Side chains at the interface of a minibinder and a bacterial TPP-binding domain

Let's begin with a lysine. It sits on a helix of our target, a bacterial thiamine pyrophosphate enzyme TPP-binding domain-containing protein, and puts a positive charge into a site rich in leucines. Facing it is an 83-residue minibinder.

Here is the target: MKRYDCLKAIAPRFGEELVVTNIGAVRHEWQALRPHPGNYHLQNLGLTSSMALGLALALPHRKVVAFDGDGSLLLNLGSLATIANQHPANLIHIVFDNECYESSRGAPTATAGRADLAAIARGAGFANVMTAKTLGEFEGGFLRALKSNDLHFILAKVEAGAGEVPAAALDSQENKYLFVRYIEKSENLKILTATPSRASSPR

And here is the starting binder: GKVYLYIGDDGTAVMAVEVDIDSDDPDDDDAELDVSVLLFNVLTNKVARPKFHADNKAKAKARLRSLFKKKFPQIDTDLDDRL

Co-folded model of the target and the binder:
Amino acid sequence: MKRYDCLKAIAPRFGEELVVTNIGAVRHEWQALRPHPGNYHLQNLGLTSSMALGLALALPHRKVVAFDGDGSLLLNLGSLATIANQHPANLIHIVFDNECYESSRGAPTATAGRADLAAIARGAGFANVMTAKTLGEFEGGFLRALKSNDLHFILAKVEAGAGEVPAAALDSQENKYLFVRYIEKSENLKILTATPSRASSPR
Amino acid sequence: GKVYLYIGDDGTAVMAVEVDIDSDDPDDDDAELDVSVLLFNVLTNKVARPKFHADNKAKAKARLRSLFKKKFPQIDTDLDDRL
């Protein structure tokens, strides 16, 4: 199955959920399918899981969905133990595992070999762990997780490659500002940043 | 409770901070209060849940500033409008 088809199948189910996307093509694919201020597209490899946990802890009544990659999660496996120990009932952690690094000319990740990220998530303490190899399994598993009030880990085994979509025309600082403003408005709270964004001119 | 989120300029640091204030008279700045804090550092994956008692709101704010500065030394957080 293709990552883009997985994203396309679930995109109509999103409303107010906060989404964190991994660096790479997944951010362009998701932005094209769900152009929304509740999307935060990371610029750094390895922090998708930890960023999603931070949002889930801060906003325990708000559903958070992470679109992680196998290469990213392999850099931060320790995050799984912290996530499982905190047990945020509002986090759905999805890992698209294509067994390669997109940025390294398709060099294989450890999941092309012996590493099993679903088994690692179970070992870290996740109670709700599944592997999806078909679009039907993925969509069904996501819908169950979305209706659940518990932590979920979904490993989606996907083909290498990306959907043909326009590059997201969203600067990283603009994305951060819009995401922060969306949370402030929807949660009726104030978020502080270390440096005010000049792109945030009031209108 | 109150929530304080920090998102760094590099886009990599999200701090989940929850402050829960328990006071018999929340409109009285001289009333005693109990403070519960949730701290999370995205870069280290460290979670902390400090709790403390304060004799008044001004002392609670001072303690919170000291705590945030210690845990997140690169953040200039204004807490005065949040308590």
């Amino acid at each position: 199955m293709k990552r883009y088809d997985c994203l396309k199948a679930i995109a109509p189910r999103f409303g107010e959920e906060l989404v964190v996307t991994n660096i790479g093509a997944v951010r362009h694919e998701w932005q094209a399918l769900r152009p929304h201020p509740g999307n935060y597209h990371l610029q750094n490899l390895g922090l998708t899981s930890s960023m999603a946990l931070g949002l889930a802890l801060a906003l325990p009544h708000r559903k958070v969905v992470a679109f992680d990659g196998d290469g990213s999660l392999l850099l931060n496996l320790g995050s799984l133990a912290t996530i499982a120990n905190q047990h945020p009932a509002n986090l759905i952690h999805i890992v698209f595992d294509n067994e390669c690094y997109e940025s390294s000319r398709g060099a294989p990740t450890a999941t092309a070999g012996r590493a099993d990220l679903a088994a690692i998530a179970r070992g870290a303490g996740f109670a709700n762990v599944m592997t999806a190899k078909t679009l039907g399994e993925f969509e069904g598993g996501f819908l169950r997780a979305l209706k659940s009030n518990d932590l979920h880990f979904i490993l989606a085994k996907v083909e290498a490659g990306a959907g043909e979509v326009p590059a997201a025309a969203l600067d990283s600082q603009e994305n951060k500002y819009l995401f922060v403003r969306y949370i402030e408005k929807s949660e009726n709270l104030k978020i502080l940043t270390a440096t005010p964004s000049r792109a945030s001119s009031p209108r | 409770g109150k929530v304080y989120l920090y998102i760094g300029d590099d886009g990599t640091a999200v701090m989940a901070v929850e402050v829960d204030i328990d006071s018999d008279d929340p409109d009285d700045d001289d009333a005693e209060l109990d403070v519960s804090v949730l701290l999370f550092n995205v870069l280290t994956n460290k979670v902390a849940r400090p709790k403390f008692h304060a004799d008044n709101k001004a002392k609670a704010k001072a303690r919170l500033r000291s705590l945030f500065k210690k845990k997140f030394p690169q953040i200039d957080t204004d807490l005065d409008d949040r308590l």

Every structure and binding outcome that follows is computed rather than measured. Each variant is built on the best design so far, initially the starting binder, and its replacements carry forward only when I say so.

We start with D9N+F40L. The binder's loop residue D9 forms a salt bridge with that lysine, target K176, while F40, on the third strand, lies against target S50, L53, G54 and L57. If these replacements were made, binding would be expected to suffer badly. No reliable bound arrangement emerges. Asparagine gives up the charge and leucine covers less of the helix, so either could be responsible.

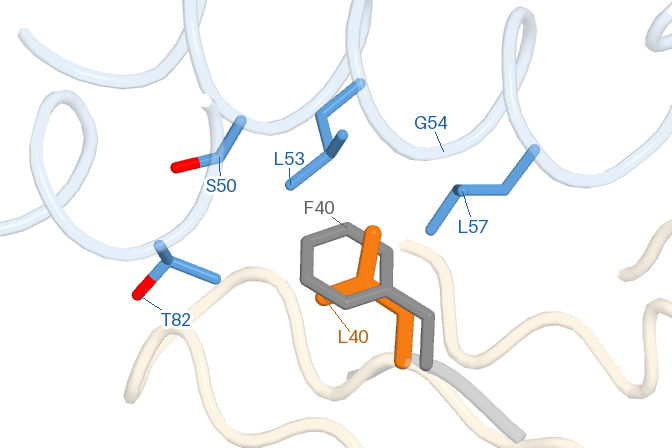
F40L, with the old side chain in gray, the new one in orange, and target S50, L53, G54, L57 and T82 in blue. Throughout, dashed lines are the polar contacts of just the one model drawn; some don't hold up in repeat predictions, and the text doesn't count them.

In D9R+V14N, the same aspartate changes along with a second-strand valine that touches target M51. So, this variant versus the best design so far: predicted binding is far weaker. The binder cannot be placed with confidence. Arginine may repel target K176, and asparagine may be too polar beside methionine.

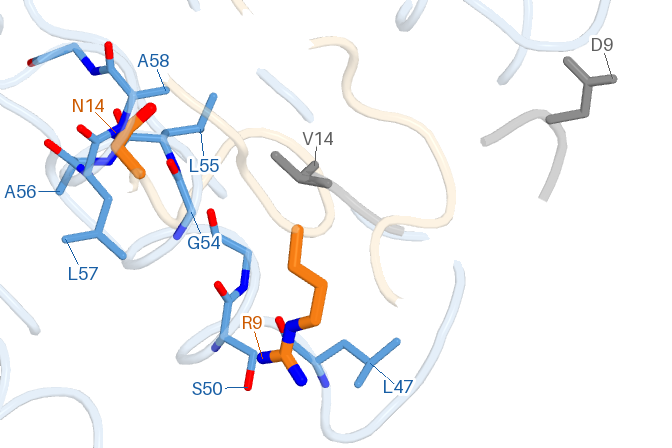
D9R+V14N overlaid on the earlier pose, near target M51, G54 and their neighbors.

Now the binder is changed by L5M+R82K. Its first-strand L5 rests on target I191, and its loop residue R82 touches target K190 and hydrogen bonds to that backbone. What follows for modelled binding is essentially no net effect. M5 keeps I191, reaches target L55, A58, L59 and I183, and pairs its backbone with target L192, which K82 also touches. Perhaps these gains offset the lost arginine contacts.

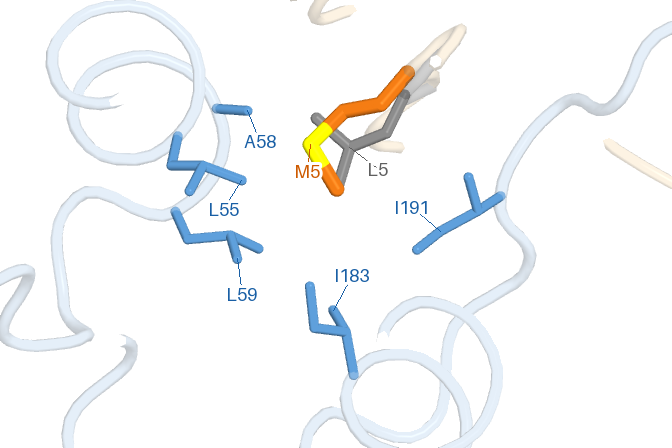
L5M among target L55, A58, L59, I183 and I191.

V42R+Q74M alters two binder loop positions: V42 sits against target S50, and Q74 has no consistent partner. Relative to the best design so far, the predicted interaction is much weaker. There is no dependable pose to inspect. I suspect the long, charged arginine fits poorly near target L47 and M51, though it is not tested alone.

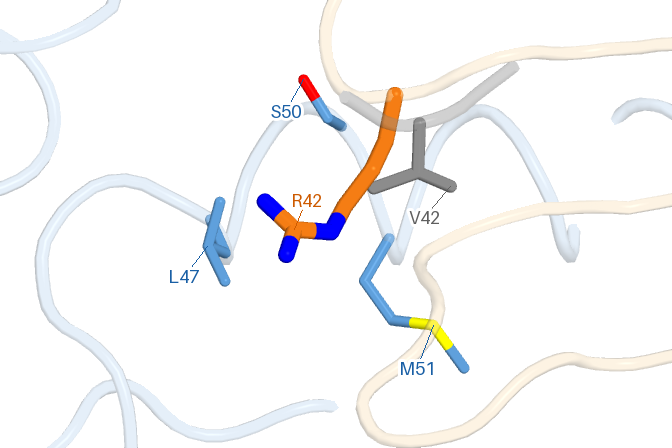
V42R beside target L47, S50 and M51.

Take G8Y+T12I, in the loop after the binder's first strand. G8 grazes target K176, and T12 leans on target N44. Applied to the best design so far, the pair is predicted to be roughly neutral for binding. The tyrosine finds target T195 and P196, while the isoleucine only brushes N44 and L47, so a gain and a loss may cancel.

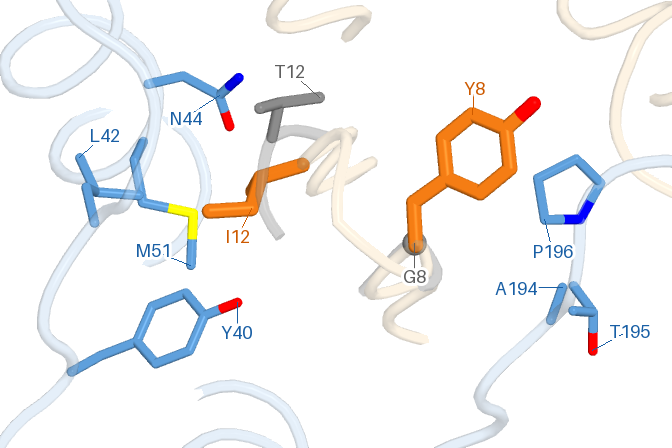
G8Y+T12I with target residues including N44, T195 and P196.

With G11V+D78M we change loop residues that hardly meet the target, G11 near its Y40 and L42, and D78 near its L192. This variant is predicted to bind about as well. V11 settles against target L42 and M51, and M78 finds no steady partner. The pose shifts: binder L38 and V47 gain target A58 and L57 respectively, while binder F40 loses L57 and N45 loses its backbone hydrogen bond to target T82. It looks like an even trade.

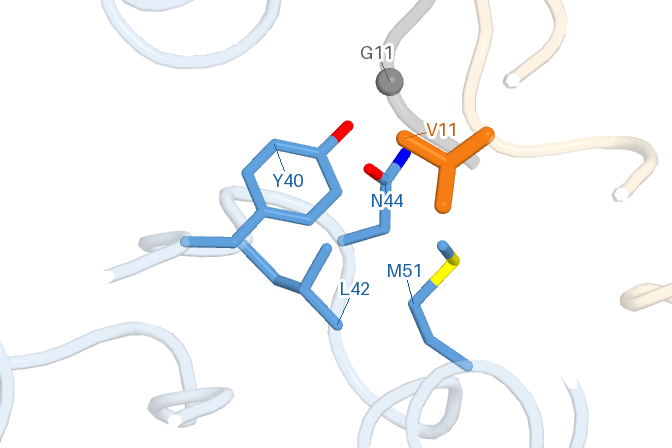
G11V near target Y40, L42, N44 and M51.

G8A adds just a methyl group to the binder glycine that skims target K176. If we made it, we would expect binding to stay much the same. Alanine touches the lysine just as lightly, which may be why.

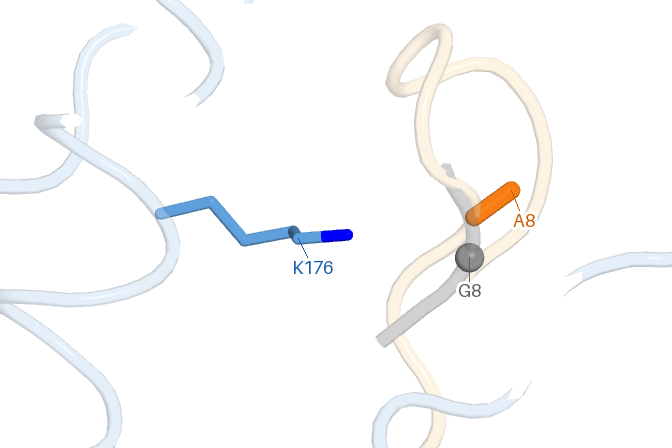
G8A beside target K176.

G8D+N45T changes that glycine together with an asparagine on the fourth strand. N45 hydrogen bonds to target S50 and N76, nestles against S79 and T82, and bonds to T82 through its backbone. So, against the best design so far, computed binding is far weaker. The binder's placement becomes uncertain. Threonine may be too short to reach the same polar partners, although the new aspartate could also contribute.

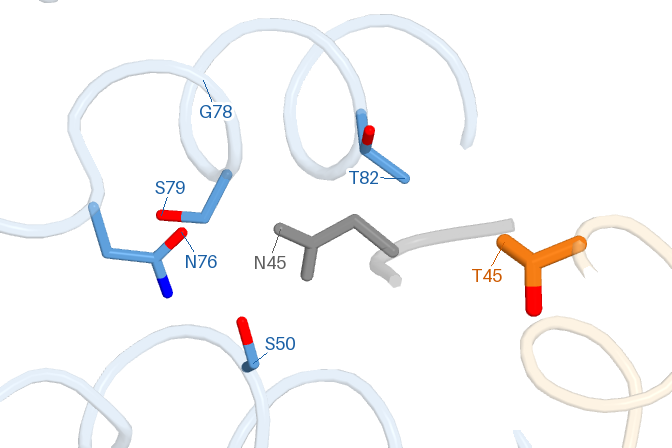
N45T overlaid on the earlier pose, with target S50, N76, G78, S79 and T82.

The binder is next changed by R49Y, at a loop arginine that hydrogen bonds to target Q86. What follows is a large predicted impairment. No trustworthy complex results. Since this replacement stands alone, the position clearly counts in this design, plausibly because tyrosine lacks arginine's flexible reach and charge.

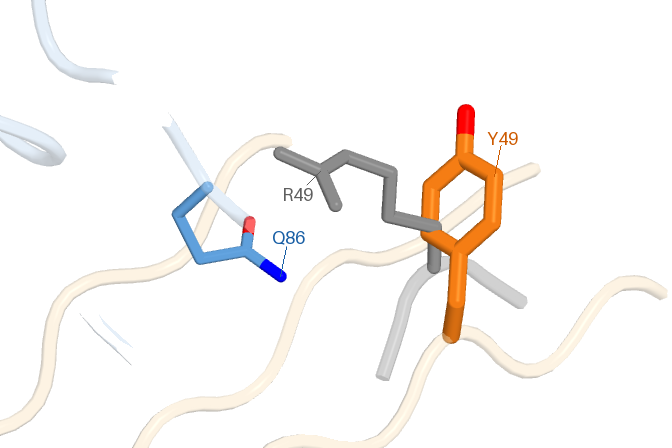
R49Y beside target Q86.

D9Q+F40N returns to the binder's salt bridge with target K176 and its ring over target G54. Relative to the best design so far, it makes the modelled interaction far weaker. Again the pose is unresolved. Neutral amides probably replace neither a charge nor a broad nonpolar face, but we cannot divide the blame.

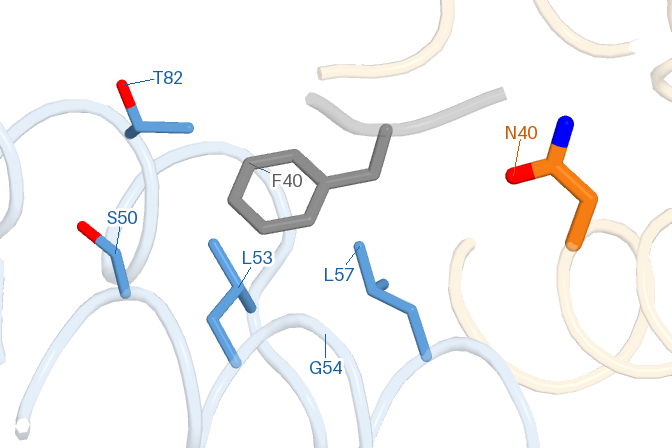
F40N overlaid on the earlier pose, with target S50, L53, G54 and L57.

T12K+R49V replaces the binder loop residues that meet target N44 and Q86, respectively. Applied to the best design so far, it strongly disfavors predicted binding. New contacts cannot be read reliably. Losing the arginine could be enough, given R49Y, though the lysine may add its own cost.

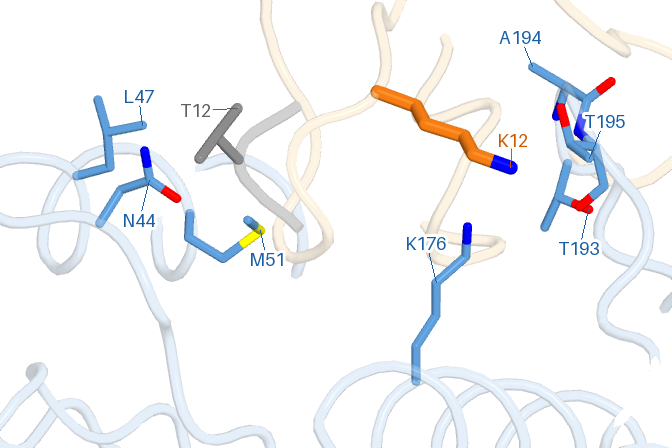
T12K overlaid on the earlier pose, with target residues including N44, M51 and K176.

Consider G11M+V47L. Binder G11 makes only glancing contact with target Y40 and L42, and V47, on the fourth strand, rests on target Q86. This variant is predicted to bind far better, and both replacements carry forward. M11 lies against target Y40, L42 and M51, while the new leucine stays on Q86.

The pose shifts too. Binder V3 gains a backbone hydrogen bond with target K190, Y4 meets that same residue, and L5 meets target L189. Meanwhile binder I7 loses target Y40 and K176, and F40 loses target L57. Methionine may fill this nonpolar patch more fully than valine does, but the leucine could share the credit.

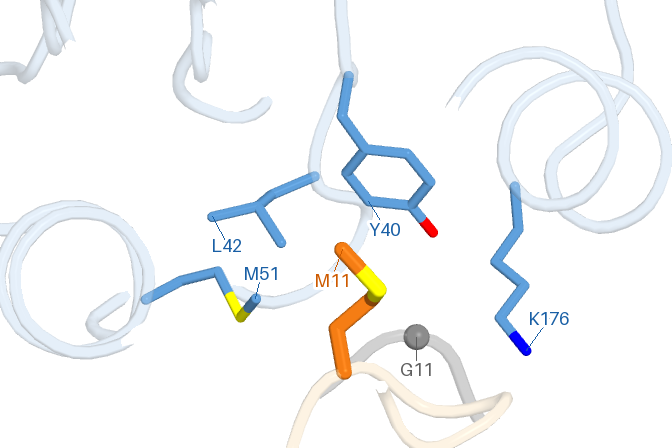
G11M among target Y40, L42, M51 and K176.

On that design we try V3R. The binder's first-strand valine touches target L189 and pairs its backbone with K190. If it became arginine, binding would be expected to improve, so we keep this replacement. R3 preserves both contacts and adds a salt bridge to target E187 and a hydrogen bond to its backbone, while binder L5 gains target I183. Arginine likely suits the spot because its stem can rest on leucine while its tip reaches the acid.

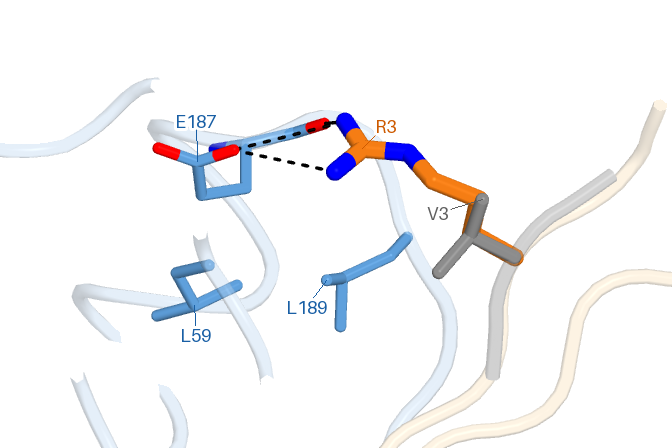
V3R with target L59, E187 and L189.

G8A+D81V combines the alanine near target K176 with the replacement of a binder loop aspartate that has no regular target contact. So, versus the best design so far, this variant is predicted to bind tighter, and both replacements stay. A8 still only grazes K176, V81 brushes target L192, and binder I7 regains K176. These contacts explain little. G8A alone is neutral in the starting design, which hints at D81V, but the background has changed.

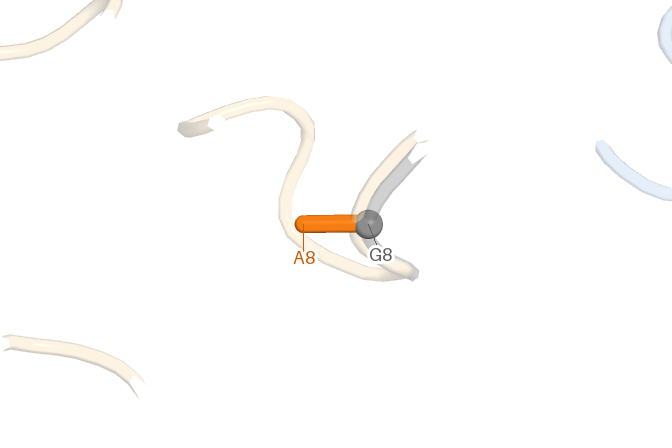
G8A in the binder, with no target residue close enough to draw.

Now the binder is changed by Y4M+A16D. Y4, on its first strand, lies along target K190 and L192, and A16, on the second, faces target A58. What follows for predicted binding is severe impairment. M4 retains only L192, and D16 remains against A58. Binder R3 trades its hydrogen bond to the backbone of target E187 for one to that of A58, and binder L5 and I7 lose target I183 and M51, respectively. Pressing a charge against a nonpolar surface is probably costly, and losing the ring may be too.

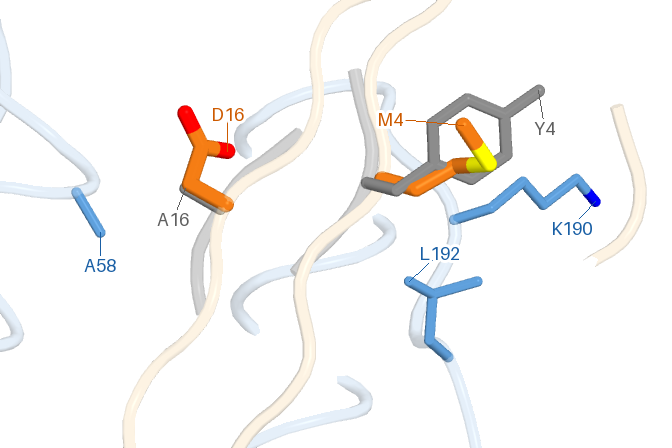
Y4M+A16D with target A58, K190 and L192.

The best design overall carries V3R+G8A+G11M+V47L+D81V. Its interface is modelled with confidence, and it is predicted to bind far better than the start.

Here is its sequence: GKRYLYIADDMTAVMAVEVDIDSDDPDDDDAELDVSVLLFNVLTNKLARPKFHADNKAKAKARLRSLFKKKFPQIDTDLDVRL

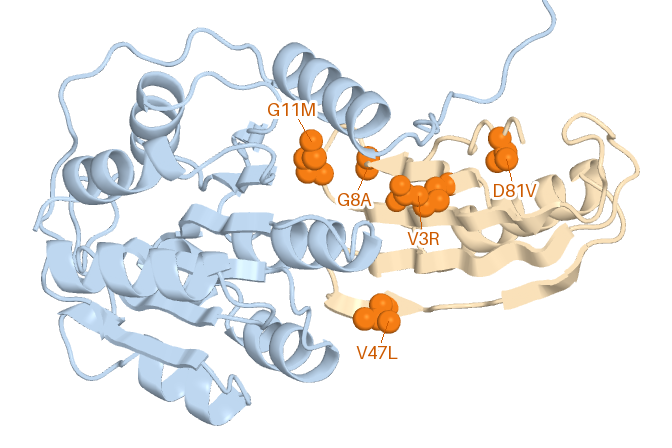
The whole final complex, with the target in pale blue, the binder in pale orange, and side chains that differ from the start as orange spheres.

So what does this target want? The predictions favor a first strand that pairs with the backbone of target K190 and L192, with arginine at binder position 3 reaching target E187. They favor nonpolar cover from target M51 to A58, supplied by the binder's long M11, compact V14 and V42, small A16 and aromatic F40. They also favor matched polar partners, binder D9 for target K176 and binder N45 for target S50 and N76. Much of this rests on paired replacements, as does the case for the binder's A8, L47 and V81.

The predictions argue against putting charged or polar groups into that nonpolar cover, and for keeping binder R49, although its bond to target Q86 is absent from the final model. And every variant that gives up the acid facing our opening lysine is predicted to bind far worse.